Biochemist: The target is a cytosolic protein.

Target sequence: MKSIYDVQQFLKKYGTFIYIGDRSADLELMEEELMELRQSQLIDPKDFQTALLLVRHERQLQLKNKR

Starting minibinder: GDAEAVRIYKEIMSSEYRRTFSKNLKRNIRMRFGDDAEMLSKLEIILENPGAVGEVIRLNPKFKKAVRDLVLGYARALQ

Folding the sequences together gives this model.
Amino acid sequence: MKSIYDVQQFLKKYGTFIYIGDRSADLELMEEELMELRQSQLIDPKDFQTALLLVRHERQLQLKNKR
Amino acid sequence: GDAEAVRIYKEIMSSEYRRTFSKNLKRNIRMRFGDDAEMLSKLEIILENPGAVGEVIRLNPKFKKAVRDLVLGYARALQ
Repeated sequence: MKSIYDVQQFLKKYGTFIYIGDRSADLELMEEELMELRQSQLIDPKDFQTALLLVRHERQLQLKNKR
Repeated sequence: GDAEAVRIYKEIMSSEYRRTFSKNLKRNIRMRFGDDAEMLSKLEIILENPGAVGEVIRLNPKFKKAVRDLVLGYARALQ
């Protein structure tokens, strides 16, 4: 798992498909859904950690690339 | 067209993706229309009553375009 596309496909396996049409909005919802899956204990903790780090890193990049 | 978007909307709302698609649609409509009470009311109706989507989107061309665009984009991206 190396990209936001991979996180999207990971979430899709659990019936969670995210497509709002705005990068920042998509990432925000992805983080929320990851946290929800973790609370339900439906996913491998290592996969959760990797996916969450990818999303948070990309969100941080989106904030730095905005004015 | 509109008939295709209505069919796909009903399919998604009958699928395992209903819950997260509903969240996607809510956020899309809020982004497009803000807190417009008419748009949010129409949104609530079609989220609670997916079978009514065809009738509701015909009431407002801007709402229709927003719903159709998201439905078609979501389905295309889901493949």

Structural biologist: All the structures and outcomes here are computed predictions, untested by experiment.

Biochemist: The first trial makes T20N and N28V in the binder's helix 2. Is that favourable for binding?

Structural biologist: No, it is predicted to be very unfavourable. Binder Thr20 and Asn28 hydrogen-bond to the backbone of a target loop, at Phe17 and Ile20 respectively, and the variant has no reliable placement. Valine's side chain cannot hydrogen-bond, which may matter, but either change could be responsible. The starting design remains the current lead.

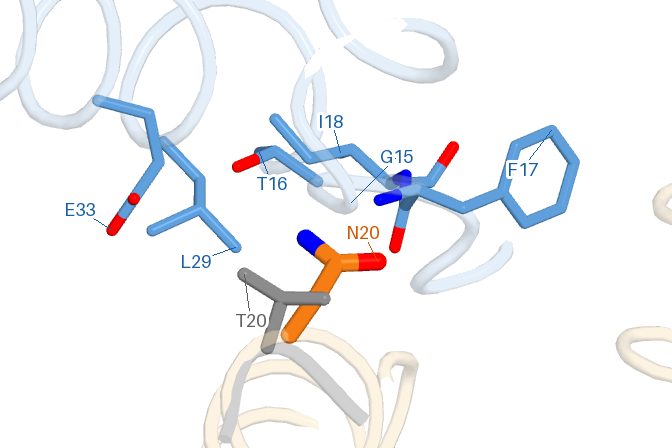
T20N overlaid on the earlier pose near target Thr16 and Phe17, with the old side chain gray, the new one orange and target residues blue. The close-ups each come from a single predicted structure, whose polar contacts are dashed; a bond that most other predictions lack is treated as absent in the text.

Biochemist: Does L70F, in helix 5, give stronger binding than the current lead?

Structural biologist: No, predicted binding is about equal, so leucine stays. Leu70 rests against target Tyr19 and Ile20, while the larger phenylalanine keeps only the Ile20 contact.

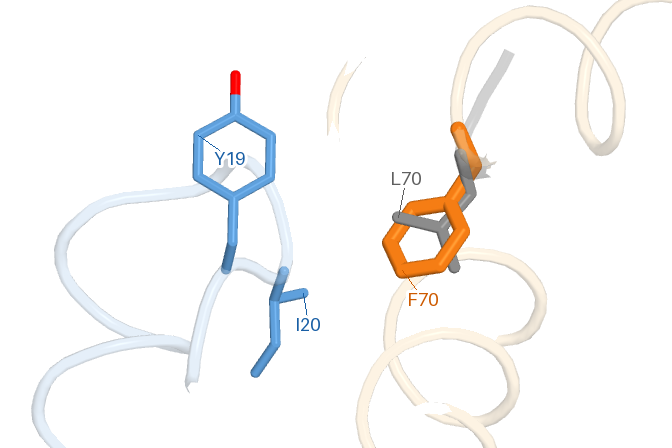
L70F beside target Tyr19 and Ile20.

Biochemist: Do R19N, M31K and L78W weaken the interaction?

Structural biologist: Yes, severely in the prediction. In helix 2, Arg19 forms salt bridges with target Glu33 and Glu36, and Met31 touches target Asp22. In helix 5, Leu78 lies against target Lys12 and Phe17. The variant cannot be placed with confidence. Losing arginine's charge is one plausible cause among three changes.

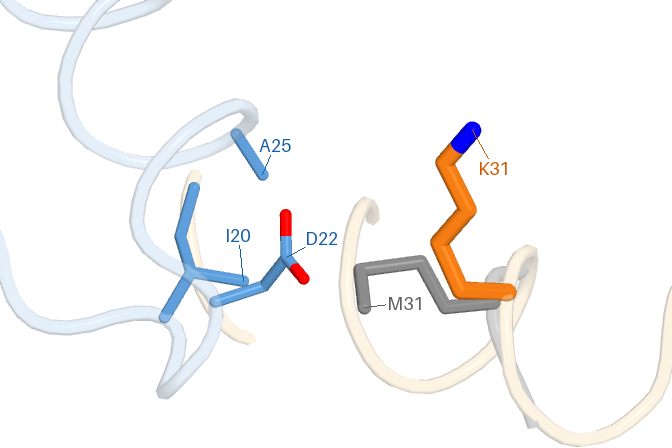
M31K overlaid on the earlier pose, near target Ile20, Asp22 and Ala25.

Biochemist: Gain, loss or no change from R19P, K23L and A77G?

Structural biologist: A large predicted loss, with no dependable binding arrangement. Arg19 and Lys23, the binder's partners for target Glu33 and Glu36, both lose their charge. Binder Ala77 loses the methyl that meets target Phe17 and Tyr19. Proline and glycine may also destabilize their helices.

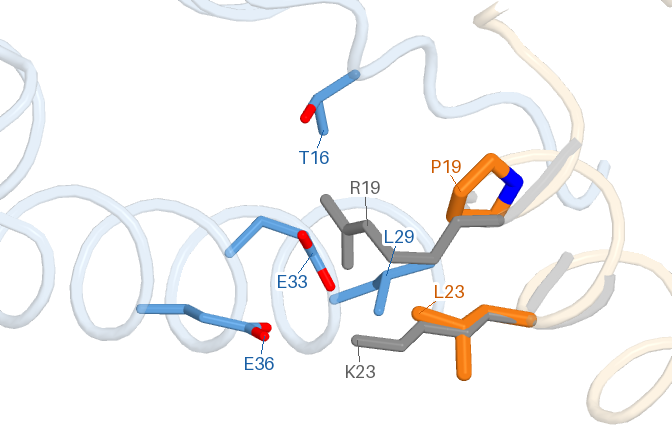
K23L and R19P overlaid on the earlier pose, near target Leu29, Glu33 and Glu36.

Biochemist: Are E16P, Y17Q and G73S favourable together?

Structural biologist: No, they are computed to be unfavourable, and the binder's position becomes uncertain. Its loop residue Glu16 only grazes target Gly15, as Gly73 in helix 5 does target Tyr19. Tyr17 in helix 2 sits against target Lys12, Gly15 and Phe17, so I suspect the missing ring, without proof.

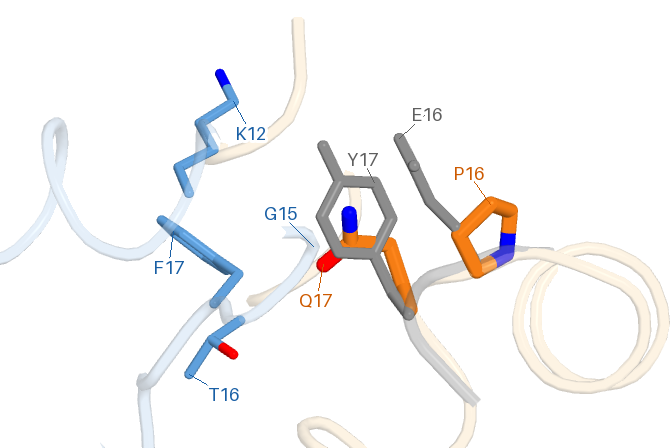
Y17Q and E16P overlaid on the earlier pose, near target Lys12, Gly15 and Phe17.

Biochemist: Do R27K and L78Y bring stronger binding?

Structural biologist: No, modelled binding matches the current lead, and neither is kept. Like arginine, Lys27 in helix 2 contacts target Ile20, Leu29 and Glu32, but it lacks the salt bridge to Glu28. Tyr78 preserves leucine's contacts. Binder Thr20, Asn24 and Tyr74 lose hydrogen bonds to the target backbone, with no apparent net cost.

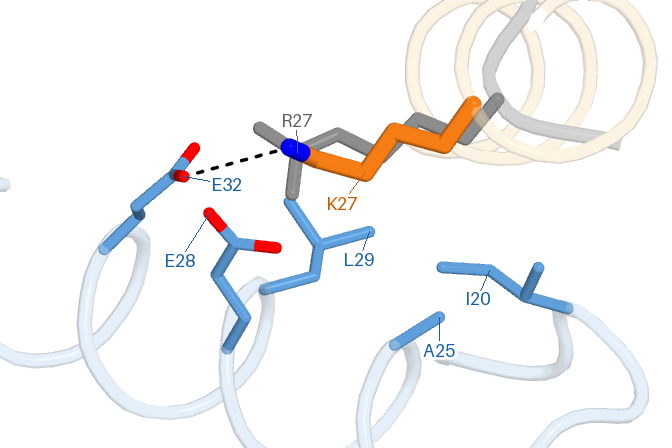
R27K among target Ile20, Glu28, Leu29 and Glu32.

Biochemist: Is the interaction weakened by N24A and R27Y, both in helix 2?

Structural biologist: No, it is predicted to tighten greatly, and this becomes the current lead. Asn24 hydrogen-bonds to the target backbone at Phe17, Tyr19 and Ile20, whereas alanine simply rests on Ile20. Tyr27 gives up arginine's salt bridges and lies against target Ile20 and Ala25, while binder Met31 leaves target Asp22. Polar groups pay a price for shedding water, so nonpolar cover may suit Ile20 better, though I cannot divide the credit between the changes.

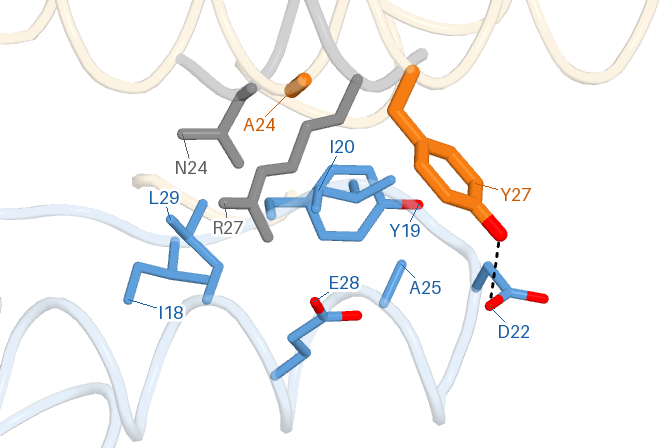
N24A and R27Y around target Tyr19, Ile20 and Ala25.

Biochemist: Is E16P alone a gain, a loss or neither?

Structural biologist: Neither, by the prediction, so it is dropped. Both residues merely brush target Gly15. That tolerance suggests the earlier loss involving E16P owes more to Y17Q or G73S.

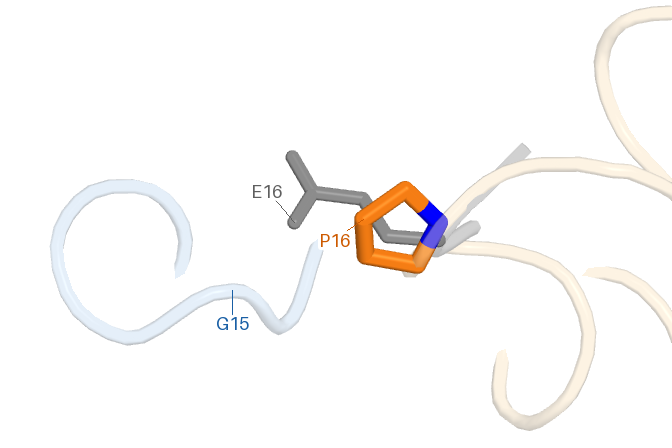
E16P beside target Gly15.

Biochemist: Is E16P favourable when combined with R58E and K65E?

Structural biologist: The set is predicted to be neutral and is not kept. Pro16 still only skims target Gly15. Binder positions 58 and 65, in helices 4 and 5, make no lasting target contact with either charge, which probably explains the indifference.

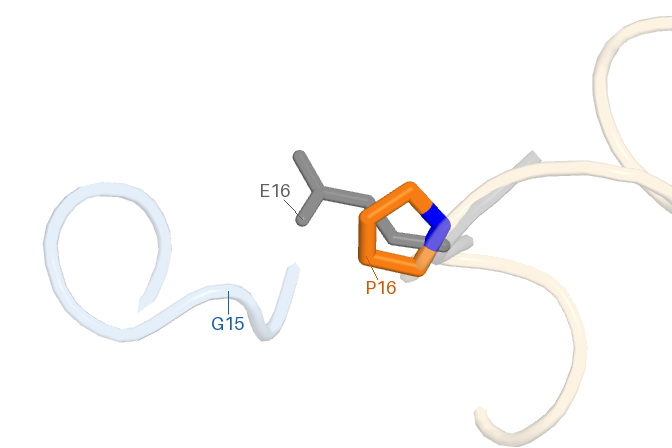
E16P in the combined variant, beside target Gly15.

Biochemist: Does A77L, in helix 5, strengthen binding?

Structural biologist: No, predicted binding weakens sharply. Leucine touches target Phe17 and Tyr19 just as alanine does, and binder Met31 regains target Asp22, so the contacts don't explain it. My inference is that a methyl fits against those rings, while a larger group disturbs how the helix sits.

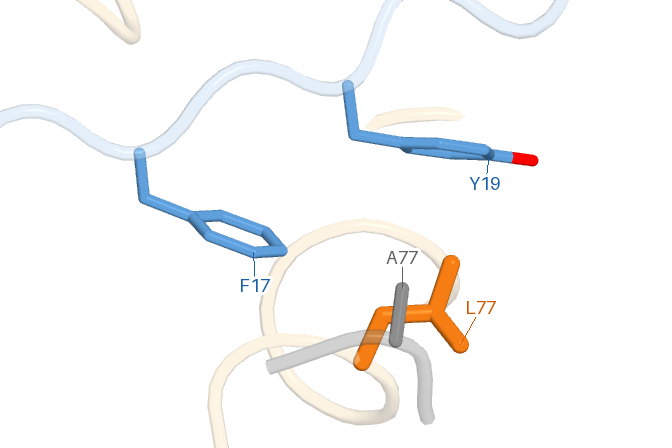
A77L against target Phe17 and Tyr19.

Biochemist: Does M31L weaken the interaction?

Structural biologist: No, the modelled interaction is essentially unaffected, and methionine stays. Leucine reaches target Asp22, where Met31 has no stable contact, and binder Tyr27 adds contacts with target Glu28 and Leu29. Extra contacts need not mean a better design.

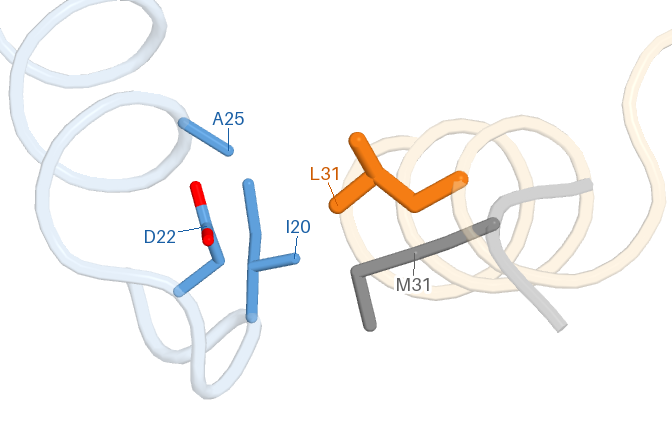
M31L near target Ile20, Asp22 and Ala25.

Biochemist: Gain, loss or no change from R19M and A77Y?

Structural biologist: A heavy predicted loss, leaving no trustworthy placement. Methionine cannot reproduce Arg19's salt bridge with target Glu33, and tyrosine puts bulk where Ala77 meets target Phe17 and Tyr19. Crowding would agree with the A77L trial, but both changes may contribute.

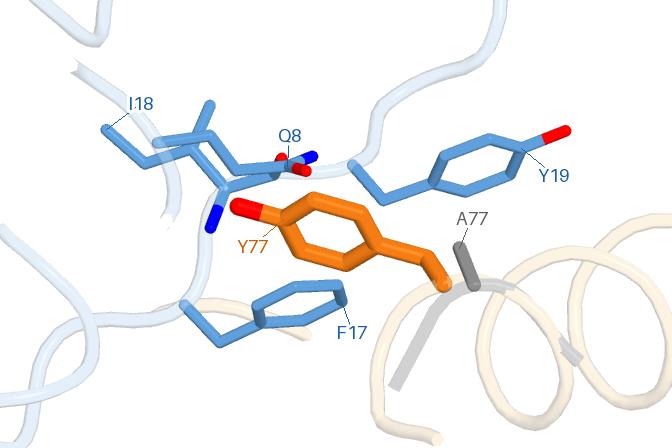
A77Y overlaid on the earlier pose, near target Gln8, Phe17 and Tyr19.

Biochemist: Is N28Q, in helix 2, a favourable change?

Structural biologist: Yes, it is predicted to be favourable and joins the current lead. Glutamine keeps the hydrogen bond to target Ile20's backbone and also nestles against that residue, while binder Met31 again meets target Asp22. The extra methylene plausibly adds reach without sacrificing the amide.

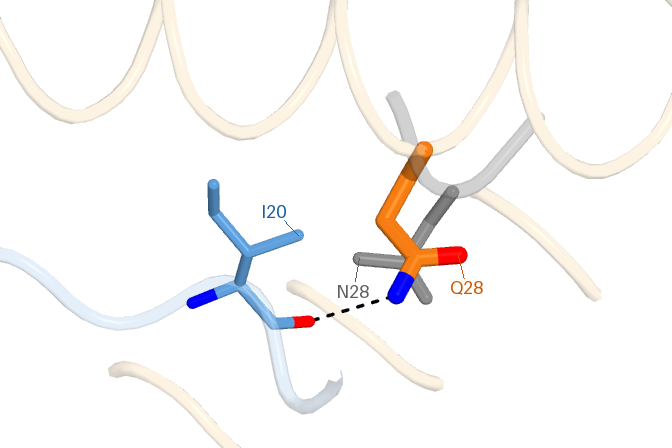
N28Q beside target Ile20.

Biochemist: Do I45R and L70F give stronger binding than that?

Structural biologist: No, binding is expected to weaken. Phe70 contacts target Tyr19 and Ile20 as leucine does, but packing is lost between binder Gln28 and target Ile20, and between binder Leu78 and target Lys12. Position 45, in helix 3, has no persistent target contact. Since L70F alone is neutral in the starting design, arginine may be unsettling the binder's fold, though this trial cannot establish that.

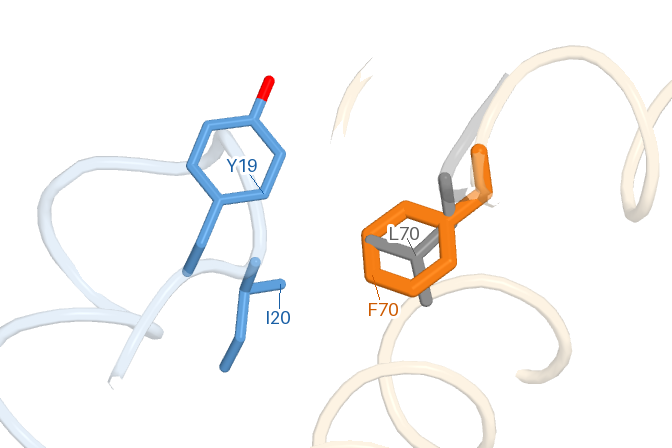
L70F with target Tyr19 and Ile20.

Biochemist: Do E16N and M31H weaken the interaction?

Structural biologist: No, it is computed to be much the same, so the current lead stands. Asn16 hardly meets target Gly15, and His31 loses methionine's contacts with target Asp22 and Ala25. Binder Tyr27 gains a hydrogen bond to that aspartate, perhaps offsetting this and the reduced packing by binder Tyr17, Thr20 and Gln28.

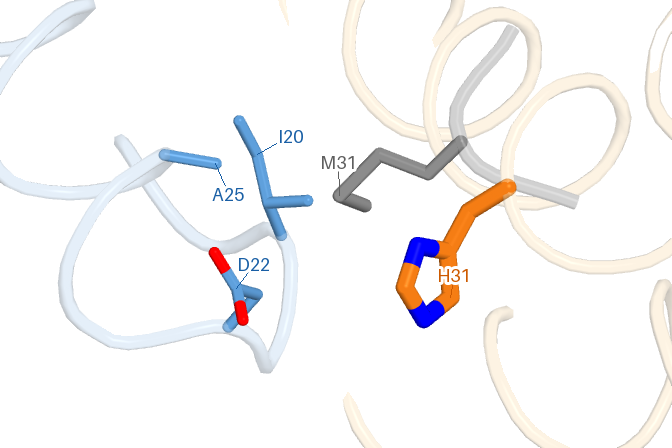
M31H near target Ile20, Asp22 and Ala25.

Biochemist: Gain, loss or no change from M31K, L70F and G73A?

Structural biologist: A predicted gain, and all three enter the current lead. Lys31 replaces methionine's packing with a salt bridge to target Asp22, which also hydrogen-bonds to binder Tyr27. Phe70 still covers target Tyr19 and Ile20, Ala73 scarcely reaches that tyrosine, and binder Thr20, Lys23 and Gln28 shed some packing. The charge pair is an appealing explanation, but M31K is never tested alone and also appears in the large loss with R19N and L78W.

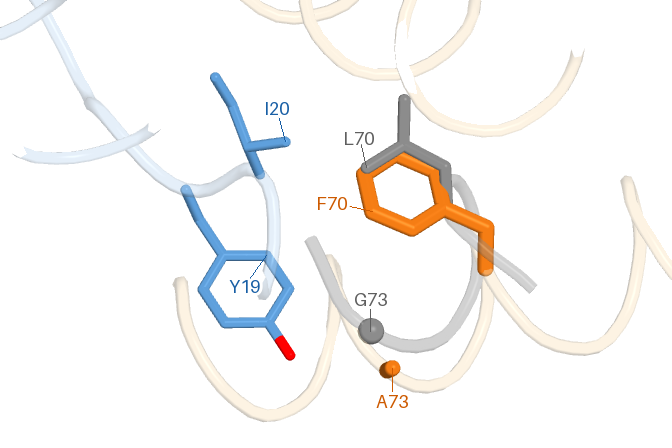
L70F and G73A beside target Tyr19 and Ile20.

Biochemist: Are A24S, Y74V and L78V favourable?

Structural biologist: No, they are predicted to be strongly unfavourable, with no convincing bound arrangement. Serine puts a hydroxyl where Ala24 meets target Ile20. In helix 5, Tyr74 covers target Phe17 and Tyr19, and Leu78 also touches Phe17. Valines are shorter and less suited to helices, so they may strip that cover, but the three effects cannot be separated.

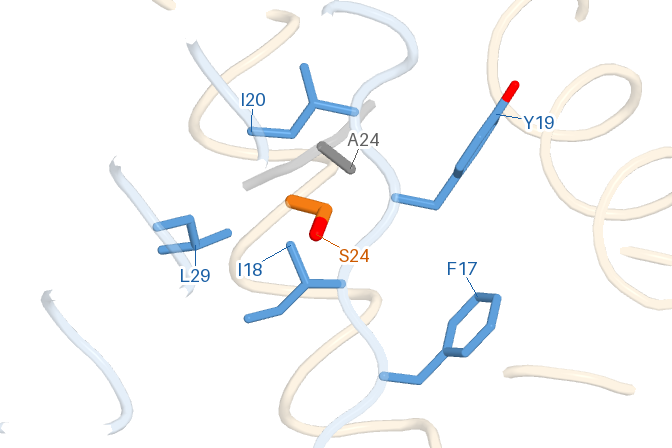
A24S overlaid on the earlier pose, near target Ile18, Tyr19 and Ile20.

Biochemist: Which design is best overall?

Structural biologist: The one carrying N24A, R27Y, N28Q, M31K, L70F and G73A. It is predicted to bind far better than the start, with a confidently modelled interface.

Its sequence: GDAEAVRIYKEIMSSEYRRTFSKALKYQIRKRFGDDAEMLSKLEIILENPGAVGEVIRLNPKFKKAVRDFVLAYARALQ

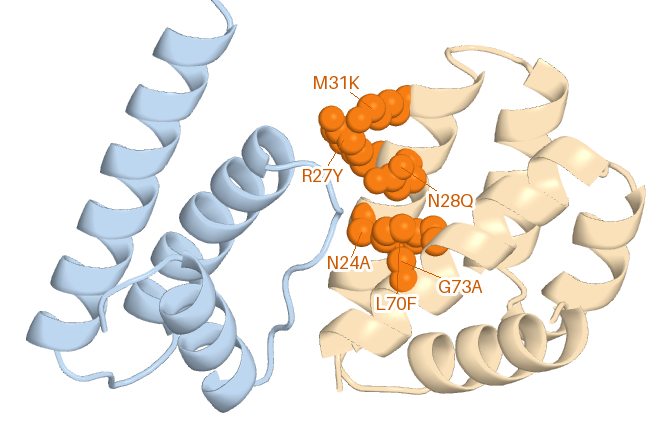
The whole final complex, with the target pale blue, the binder pale orange and side chains that differ from the start as orange spheres.

Biochemist: What does this target want from a binder?

Structural biologist: The predictions favour close, largely nonpolar cover over the target loop bearing Phe17, Tyr19 and Ile20. The binder supplies it through Tyr17, a small Ala24 and an aromatic Tyr27 in helix 2, and through leucine or phenylalanine at 70, Tyr74, Ala77 and Leu78 in helix 5. Its Thr20 and Gln28 provide polar groups for that loop's backbone. They also favour positive charges facing the target's acids: binder Arg19 and Lys23 at target Glu33, and probably binder Lys31 at target Asp22.

The clearest thing to avoid is bulk at binder position 77. With less certainty, because those changes come in groups, the predictions also argue against removing the binder's charges at 19 and 23 or its rings at 17 and 74, and against disrupting the hydrogen bonds from 20 and 28.